Mutations in a minibinder against a Burkholderia ubonensis Topo IA-type domain

The binder covered a largely nonpolar surface, formed by helices and their adjoining loops, on a Topo IA-type catalytic domain-containing protein from Burkholderia ubonensis. All structures were computer models, and every effect on binding was predicted from them rather than measured.

Target sequence: MCNSEPRLAHTLFSIQREAAVRFRYDPAATLADLHVLYERGLVSYPRTECGYLPDDQFKAAGKLVKALRGVVRVEGAQSFTVNHKFKGPAWNDARVYEHHGISPTPAGTLALVGLSDAQVNLYLLVCEAFLKLFEAPPS

Starting binder sequence: DDDDAEYVSLVTVIKDGDKATLTAHLYRRDGDKLILVLTREATFPFTGSDEMLIKRAALARALLILEFN

Computed backbone of the complex, before any changes:
């Protein structure tokens, strides 16, 4: 089996699929919950078919990666190592169209207040995919 | 680097009935002292599991650092 798709941020379809597999969430409910996260400033716009991210957002990502890598548990991640300086294939202006992949955005602690458990779990899925973009290849 | 200031966060989330209270304090280390630079507190409806409280506290710790910088 050859290598498949490059590692990308979530599209709407991919996070709906992952949420259904992992949590049994209904896809329509997932979209609604992602809009709440977006309105709170926690994630970028969720109605996207693109998992690629603009190059200029890589420069700003370091602070997000440093804050999230210590507290976000990636499923099966006993060996998962994050390198905020690793720029993988998802960072590609030429592949971004209409909207870029779903990514965490800088927000304050109060943005988390009053979220449902489903909304928290979806935020964690967005963060997990984002952090995986910074997993350095084995040396 | 000047941006490498060491921060210490203390976040608790305590469930009481159908509510939880989040209390968050962010300190900047200055030599052997800790200087309080940010406080957040909120009470919200919550009936979820302890696992969900742990997730919420961990995220609050992360976002507290981001909020201050």
């Amino acid at each position: 089996m050859c290598n498949s798709e490059p590692r990308l941020a979530h599209t709407l379809f991919s996070i709906q699929r992952e949420a259904a597999v992992r949590f049994r969430y209904d896809p329509a409910a997932t979209l609604a919950d992602l809009h709440v996260l977006y309105e709170r400033g926690l994630v970028s716009y969720p109605r996207t078919e693109c998992g690629y991210l603009p190059d200029d957002q890589f420069k700003a990502a370091g602070k997000l990666v440093k804050a999230l890598r210590g507290v976000v548990r990636v499923e099966g991640a006993q060996s998962f190592t994050v390198n905020h300086k690793f720029k993988g294939p998802a960072w590609n202006d030429a592949r971004v169209y209409e909207h870029h992949g779903i990514s965490p955005t800088p927000a304050g602690t109060l943005a988390l207040v009053g979220l449902s458990d489903a909304q928290v779990n979806l935020y964690l899925l967005v963060c997990e995919a984002f952090l995986k973009l910074f997993e350095a290849p084995p040396s | 680097d000047d941006d490498d200031a060491e921060y210490v966060s203390l976040v608790t989330v305590i469930k009481d009935g159908d509510k939880a209270t989040l209390t968050a304090h962010l300190y900047r280390r200055d030599g052997d002292k800790l200087i309080l630079v940010l406080t957040r507190e909120a009470t919200f409806p919550f009936t979820g599991s302890d696992e969900m409280l742990i997730k919420r506290a961990a995220l609050a710790r992360a976002l507290l650092i981001l909020e201050f910088n």

The 69-residue binder laid its helix, including positions 52 to 67, across the target's K63–L68 and G108–L124 segments. Its second and third strands reached target T109, L110 and V113. Each mutant was made from the best design so far, called the working design, and compared with it. Mutations always refer to the binder.

1. M52L+L63M changed two helix residues: M52, which lay against target D117, V120 and N121, and L63, which rested on target G108, T109 and L112. The mutant ranked far lower. Binder L52 no longer reached target N121, M63 only grazed the surface, and binder K55 lost both its hydrogen bond to target N121 and its contact with L124. Packing appeared to loosen at both sites, and the starting design was kept.

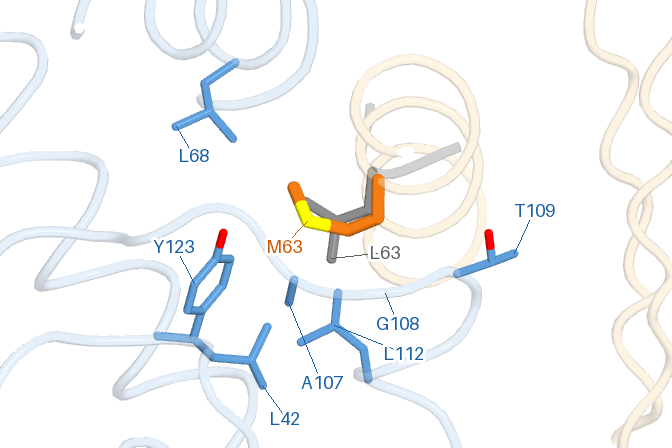
Binder mutation L63M near target G108, T109 and L112, with the old side chain in gray, the new one in orange and target residues in blue. Each close-up shows one of several predicted models, with close polar atoms joined by dashes; a bond that most other predictions lack is treated as absent in the text.

2. In E41Y+R56M, the third-strand residue E41 had only brushed target L110, whereas the helix residue R56 had made a salt bridge with target D117, a hydrogen bond to the L115 backbone and a contact with V120. Predicted binding was reduced. Binder Y41 remained marginal, and M56 kept only the V120 contact. Methionine cannot replace arginine's charge or hydrogen bonding, which probably contributed to the decline.

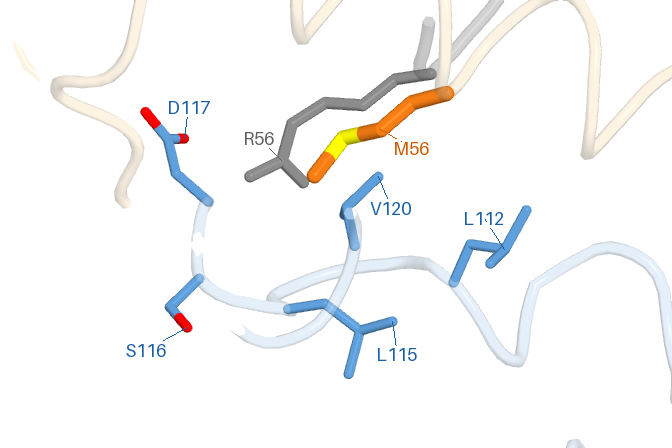
Binder mutation R56M with target L115, D117 and V120.

3. L64V+E67D shortened two side chains near the end of the helix. Binder L64 had made a backbone hydrogen bond to target T109, while E67 had touched target G108 and hydrogen-bonded to the T109 backbone. This mutant was a better predicted binder and became the working design. Binder D67 kept those interactions, settled against T109 and added a hydrogen bond to it, although V64 made little contact and binder R40, A42 and F44 lost their packing. The shorter carboxylate may have suited the start of the target helix at T109, but the two mutations were not tested separately.

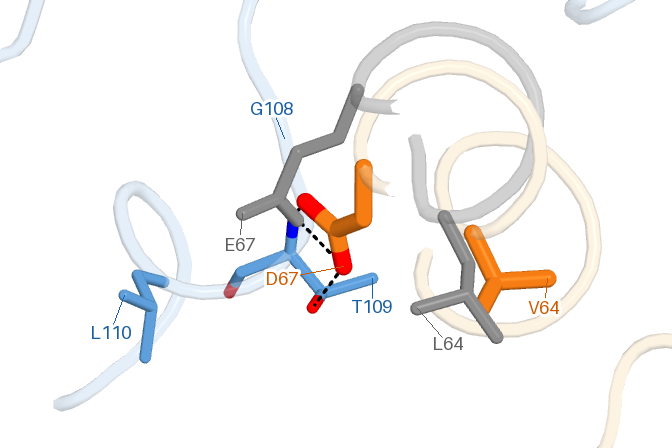
Binder mutations E67D and L64V beside target G108, T109 and L110.

4. M52L+A60F combined a branched replacement for M52, which touched target D117, V120 and N121, with an aromatic ring at helix residue A60, which skimmed target T109 and L112. The predicted effect was strongly negative. The mutant could not be placed reliably on the target, so contacts offered no explanation. Crowding by phenylalanine was possible, but M52L had also appeared in an earlier poor mutant.

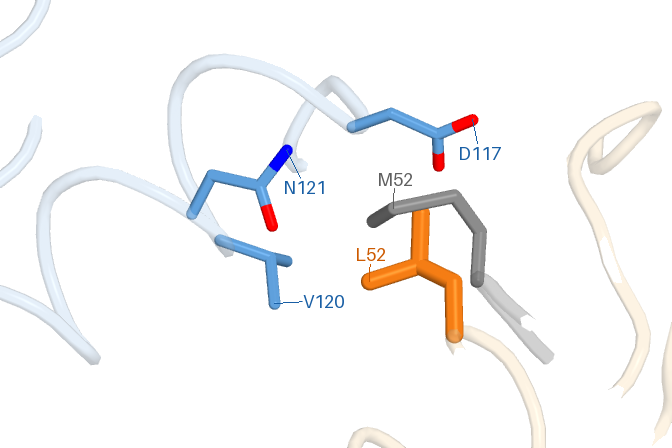
Binder mutation M52L with target D117, V120 and N121.

5. R56W+A60L placed larger hydrophobic groups at binder R56, the partner of target L115, D117 and V120, and at A60, which lightly touched target T109 and L112. The mutant ranked lower. Binder W56 lay against target L112, L115 and V120 and hydrogen-bonded to D117, while L60 met T109. The added packing perhaps failed to compensate for losing the salt bridge and the backbone hydrogen bond.

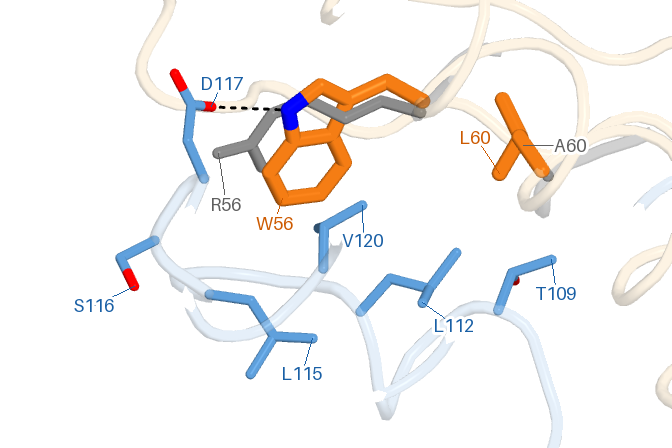
Binder mutations R56W and A60L among target T109, L112, L115, D117 and V120.

6. A62V+L63F enlarged adjacent helix residues. Binder A62 had been in slight contact with target A67, L68 and V71, and L63 had rested on target G108 and L112. The pair was predicted to destabilize the complex severely. Yet binder V62 now pressed against target A67, L68 and V71, and F63 spread across target L42, A107–T109, L112 and Y123. The contacts did not explain the result, though the extra bulk may have strained the fit.

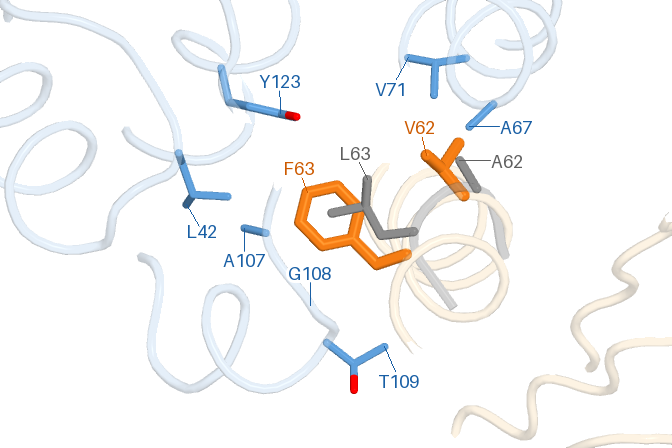
Binder mutations L63F and A62V with target L42, A67, V71, T109 and Y123.

7. L63N+L66N put polar amides in place of two helix leucines, L63 against target G108 and L112, and L66 against target K63 and A107. The result was a much poorer predicted binder. Binder N63 touched target A107 and L112, and N66 touched P106 and A107, hydrogen-bonding to the A107 backbone. That bond probably did not repay the cost of moving polar groups from water onto a nonpolar surface.

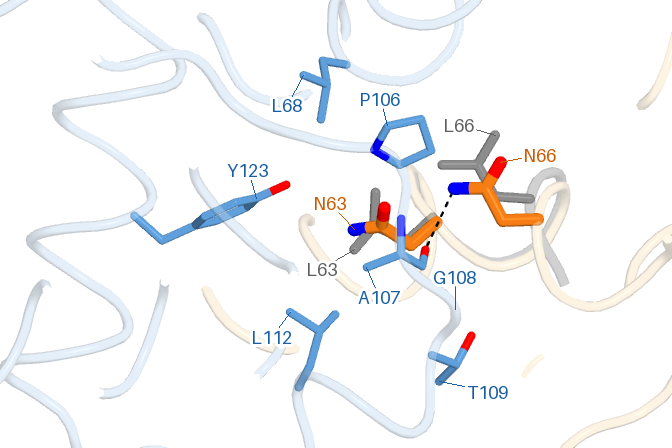
Binder mutations L63N and L66N near target P106, A107, G108 and L112.

8. A42G+L59A trimmed A42, a third-strand residue at the edge of target V113, and L59, a helix residue nestled among target V71, L112, Y123 and L124. Predicted binding was greatly reduced. Binder G42 had no persistent contact, and A59 reached only target L112. Leaving this hydrophobic pocket underfilled was the likelier cause, although glycine could also have weakened the strand.

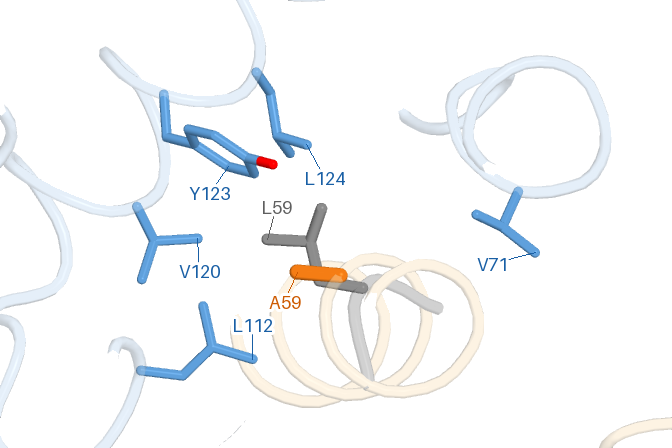
Binder mutation L59A among target V71, L112, Y123 and L124.

9. R56K+L63A altered binder R56, which engaged target L115, D117 and V120, and L63, which contacted target G108 and L112. The mutant ranked far below the working design. Binder K56 retained the L115 backbone hydrogen bond and the V120 contact but, despite its charge, formed no salt bridge with D117. Binder A63 touched target G108 and T109 but not L112. Either loss could have contributed.

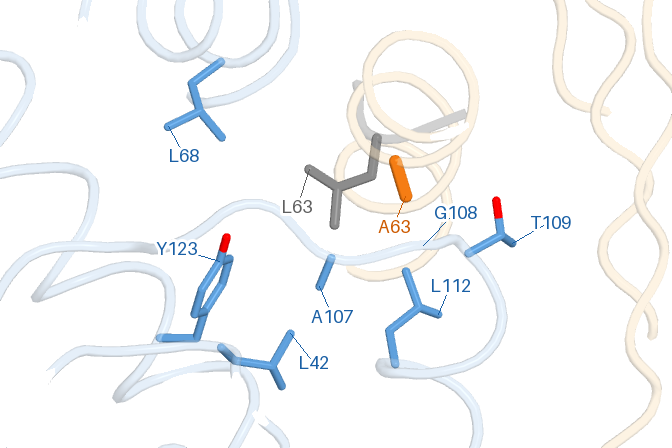
Binder mutation L63A near target G108, T109 and L112.

10. A62L+L66I changed residues one helical turn apart: A62, just touching target A67, L68 and V71, and L66, lying against target K63 and A107. The predicted effect was markedly negative. No dependable bound arrangement emerged, leaving the cause uncertain. As with A62V, a larger residue at position 62 may have crowded the facing target helix.

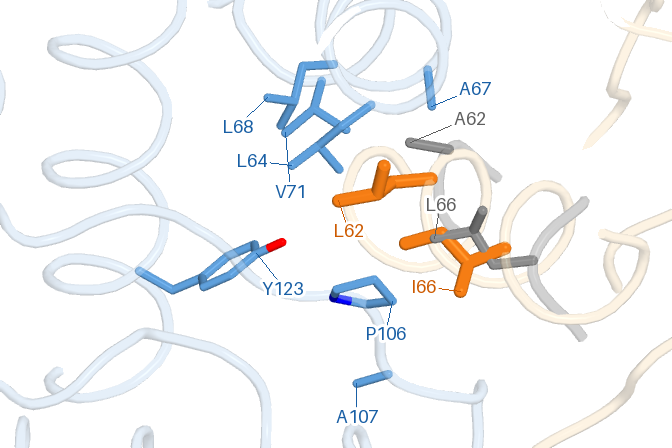
Binder mutations L66I and A62L with target A67, L68, V71 and A107.

11. A42I+P45N modified the third strand, where A42 grazed target V113 and P45 had no lasting target contact. Predicted binding was improved, and this mutant became the working design. Binder I42 reached target T109 and V113, L63 regained contact with T109, and N45 stayed clear of the interface. Isoleucine suits a strand and plausibly filled space beside the target, but an indirect benefit from replacing proline could not be excluded.

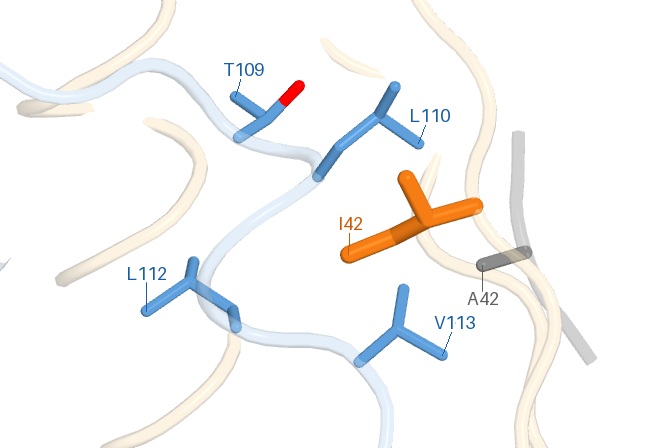
Binder mutation A42I beside target T109, L110, L112 and V113.

12. H25D+L63A paired a change at H25, a second-strand residue outside the interface, with truncation of L63, which now lay on target G108, T109 and L112. The mutant was a poorer predicted binder. Binder D25 did not engage the target, and A63 kept the leucine's neighbors. The contacts thus gave no clear reason, although a methyl group would bury less surface than leucine.

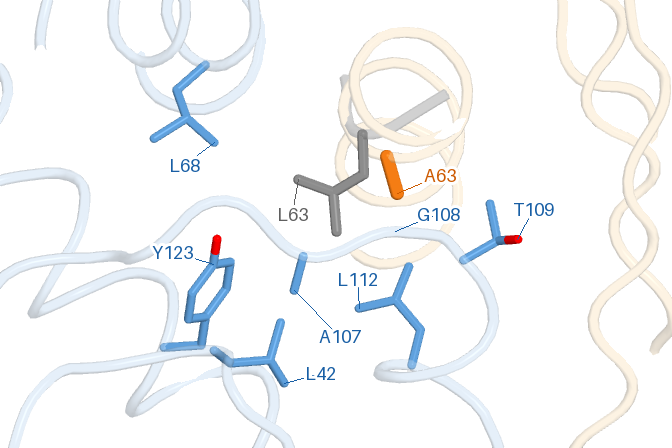
Binder mutation L63A with target G108, T109, L112 and Y123.

13. R61G+L63A removed the side chain of R61, a helix residue with no stable target contact, and shortened L63 over target G108, T109 and L112. This combination ranked much lower. Binder G61 remained off the target, A63 touched only T109, and binder L66 shifted from target A107 to target L64. Glycine may have weakened the helix, compounding the reduced packing.

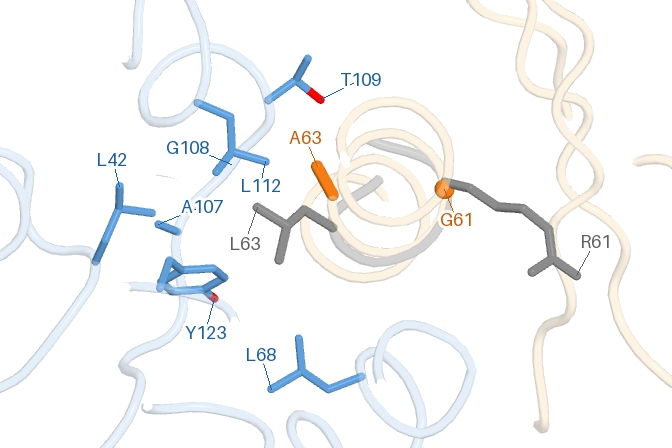
Binder mutations L63A and R61G, with target A107, G108, T109 and L112.

14. S49D+L63A added a negative charge at S49, a loop residue that did not engage the target, and again replaced the leucine facing target G108, T109 and L112. Strong destabilization of the complex was predicted. The binding position was too uncertain for contacts to be read or the effects of the mutations to be separated.

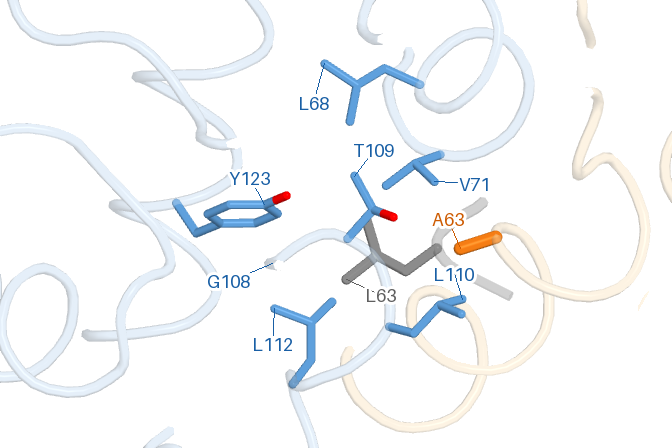
Binder mutation L63A near target L68, V71, G108, T109 and L112.

15. In R29V+L63A, the second-strand residue R29 had been away from the interface, while L63 had met target G108, T109 and L112. Predicted binding was sharply reduced. Binder V29 made no regular contact, A63 retained the leucine's partners, and contacts appeared elsewhere, including binder I54 with target V74. These changes did not account for the drop.

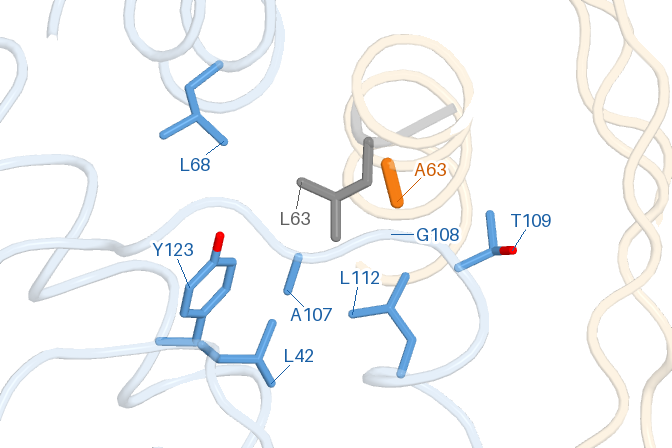
Binder mutation L63A among target L68, G108, T109 and L112.

16. E41T+L63A changed binder E41, by now out of steady contact with the target, along with L63 at target G108, T109 and L112. The mutant was a far poorer predicted binder. Binder T41 also stayed off the surface, and A63 had the same neighbors as leucine. Contacts again explained little, but the decline of L63A with every partner mutation suggested that alanine was too small here.

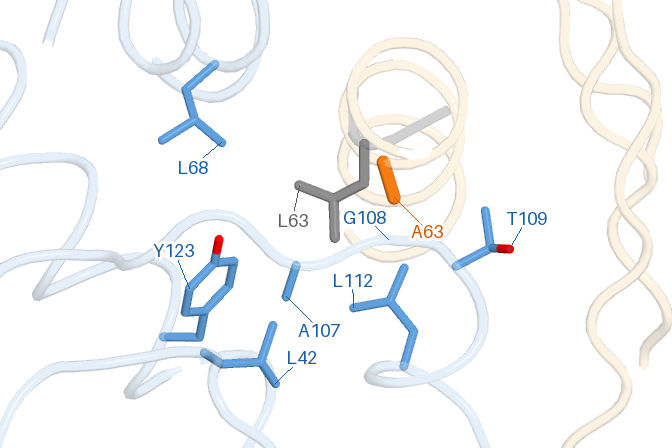
Binder mutation L63A beside target A107, G108, T109 and L112.

17. L59G+F68Q removed the leucine enclosed by target V71, L112, Y123 and L124, and made a polar substitution at F68, a loop residue without sustained target contact. The mutant ranked far lower, and modelling did not settle on a trustworthy complex. An emptied pocket would be consistent with the L59A result, and glycine may also have disturbed the helix.

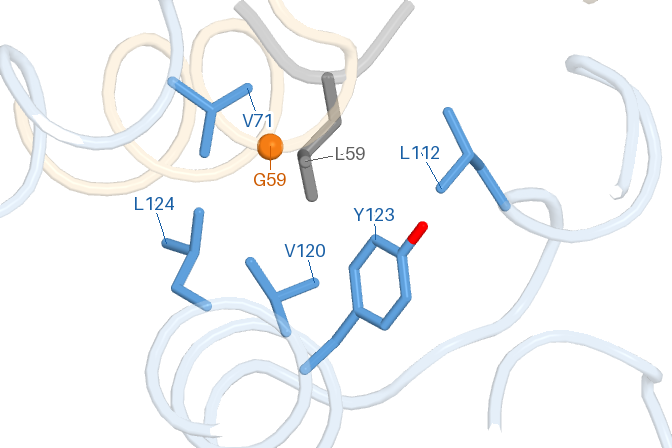
Binder mutation L59G, laid onto the earlier design's pose, with target V71, L112, Y123 and L124.

The best design overall was mutant 11, carrying A42I+P45N+L64V+E67D. It was a far better predicted binder than the starting design, and its interface was modelled with confidence.

Final binder sequence: DDDDAEYVSLVTVIKDGDKATLTAHLYRRDGDKLILVLTREITFNFTGSDEMLIKRAALARALVILDFN

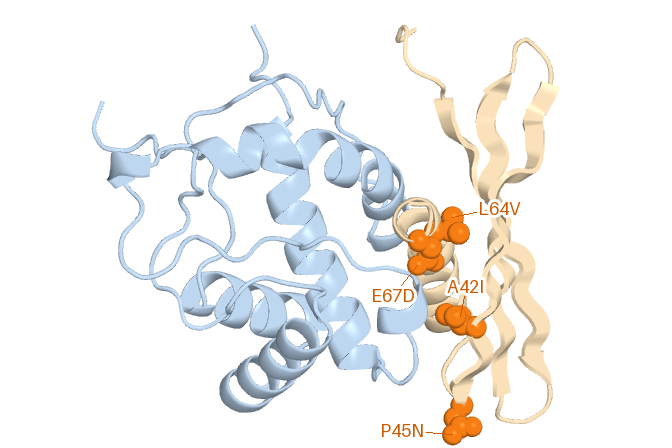
The final complex, with the target in pale blue, the binder in pale orange and side chains that differ from the start as orange spheres.

For this target, the predictions favored a helix with a fitted hydrophobic center and polar anchors on either side, though paired mutations left each individual preference an inference. Binder position 59 was best served by leucine, filling the pocket of target V71, L112, Y123 and L124, and position 63 by leucine against target G108, T109 and L112. Binder M52 and L66 extended the packing, and isoleucine at strand position 42 added contact with target T109 and V113. The favored anchors were arginine at 56, for target D117 and the L115 backbone, and aspartate at 67, for target T109. Binder K55, never mutated, also paired with target E75 and N121 in the final model. The predictions argued against shrinking position 59, replacing R56, making positions 63 and 66 polar, putting smaller, aromatic or more flexible residues at 63, and enlarging the alanines at 60 and 62, even where extra bulk added contacts.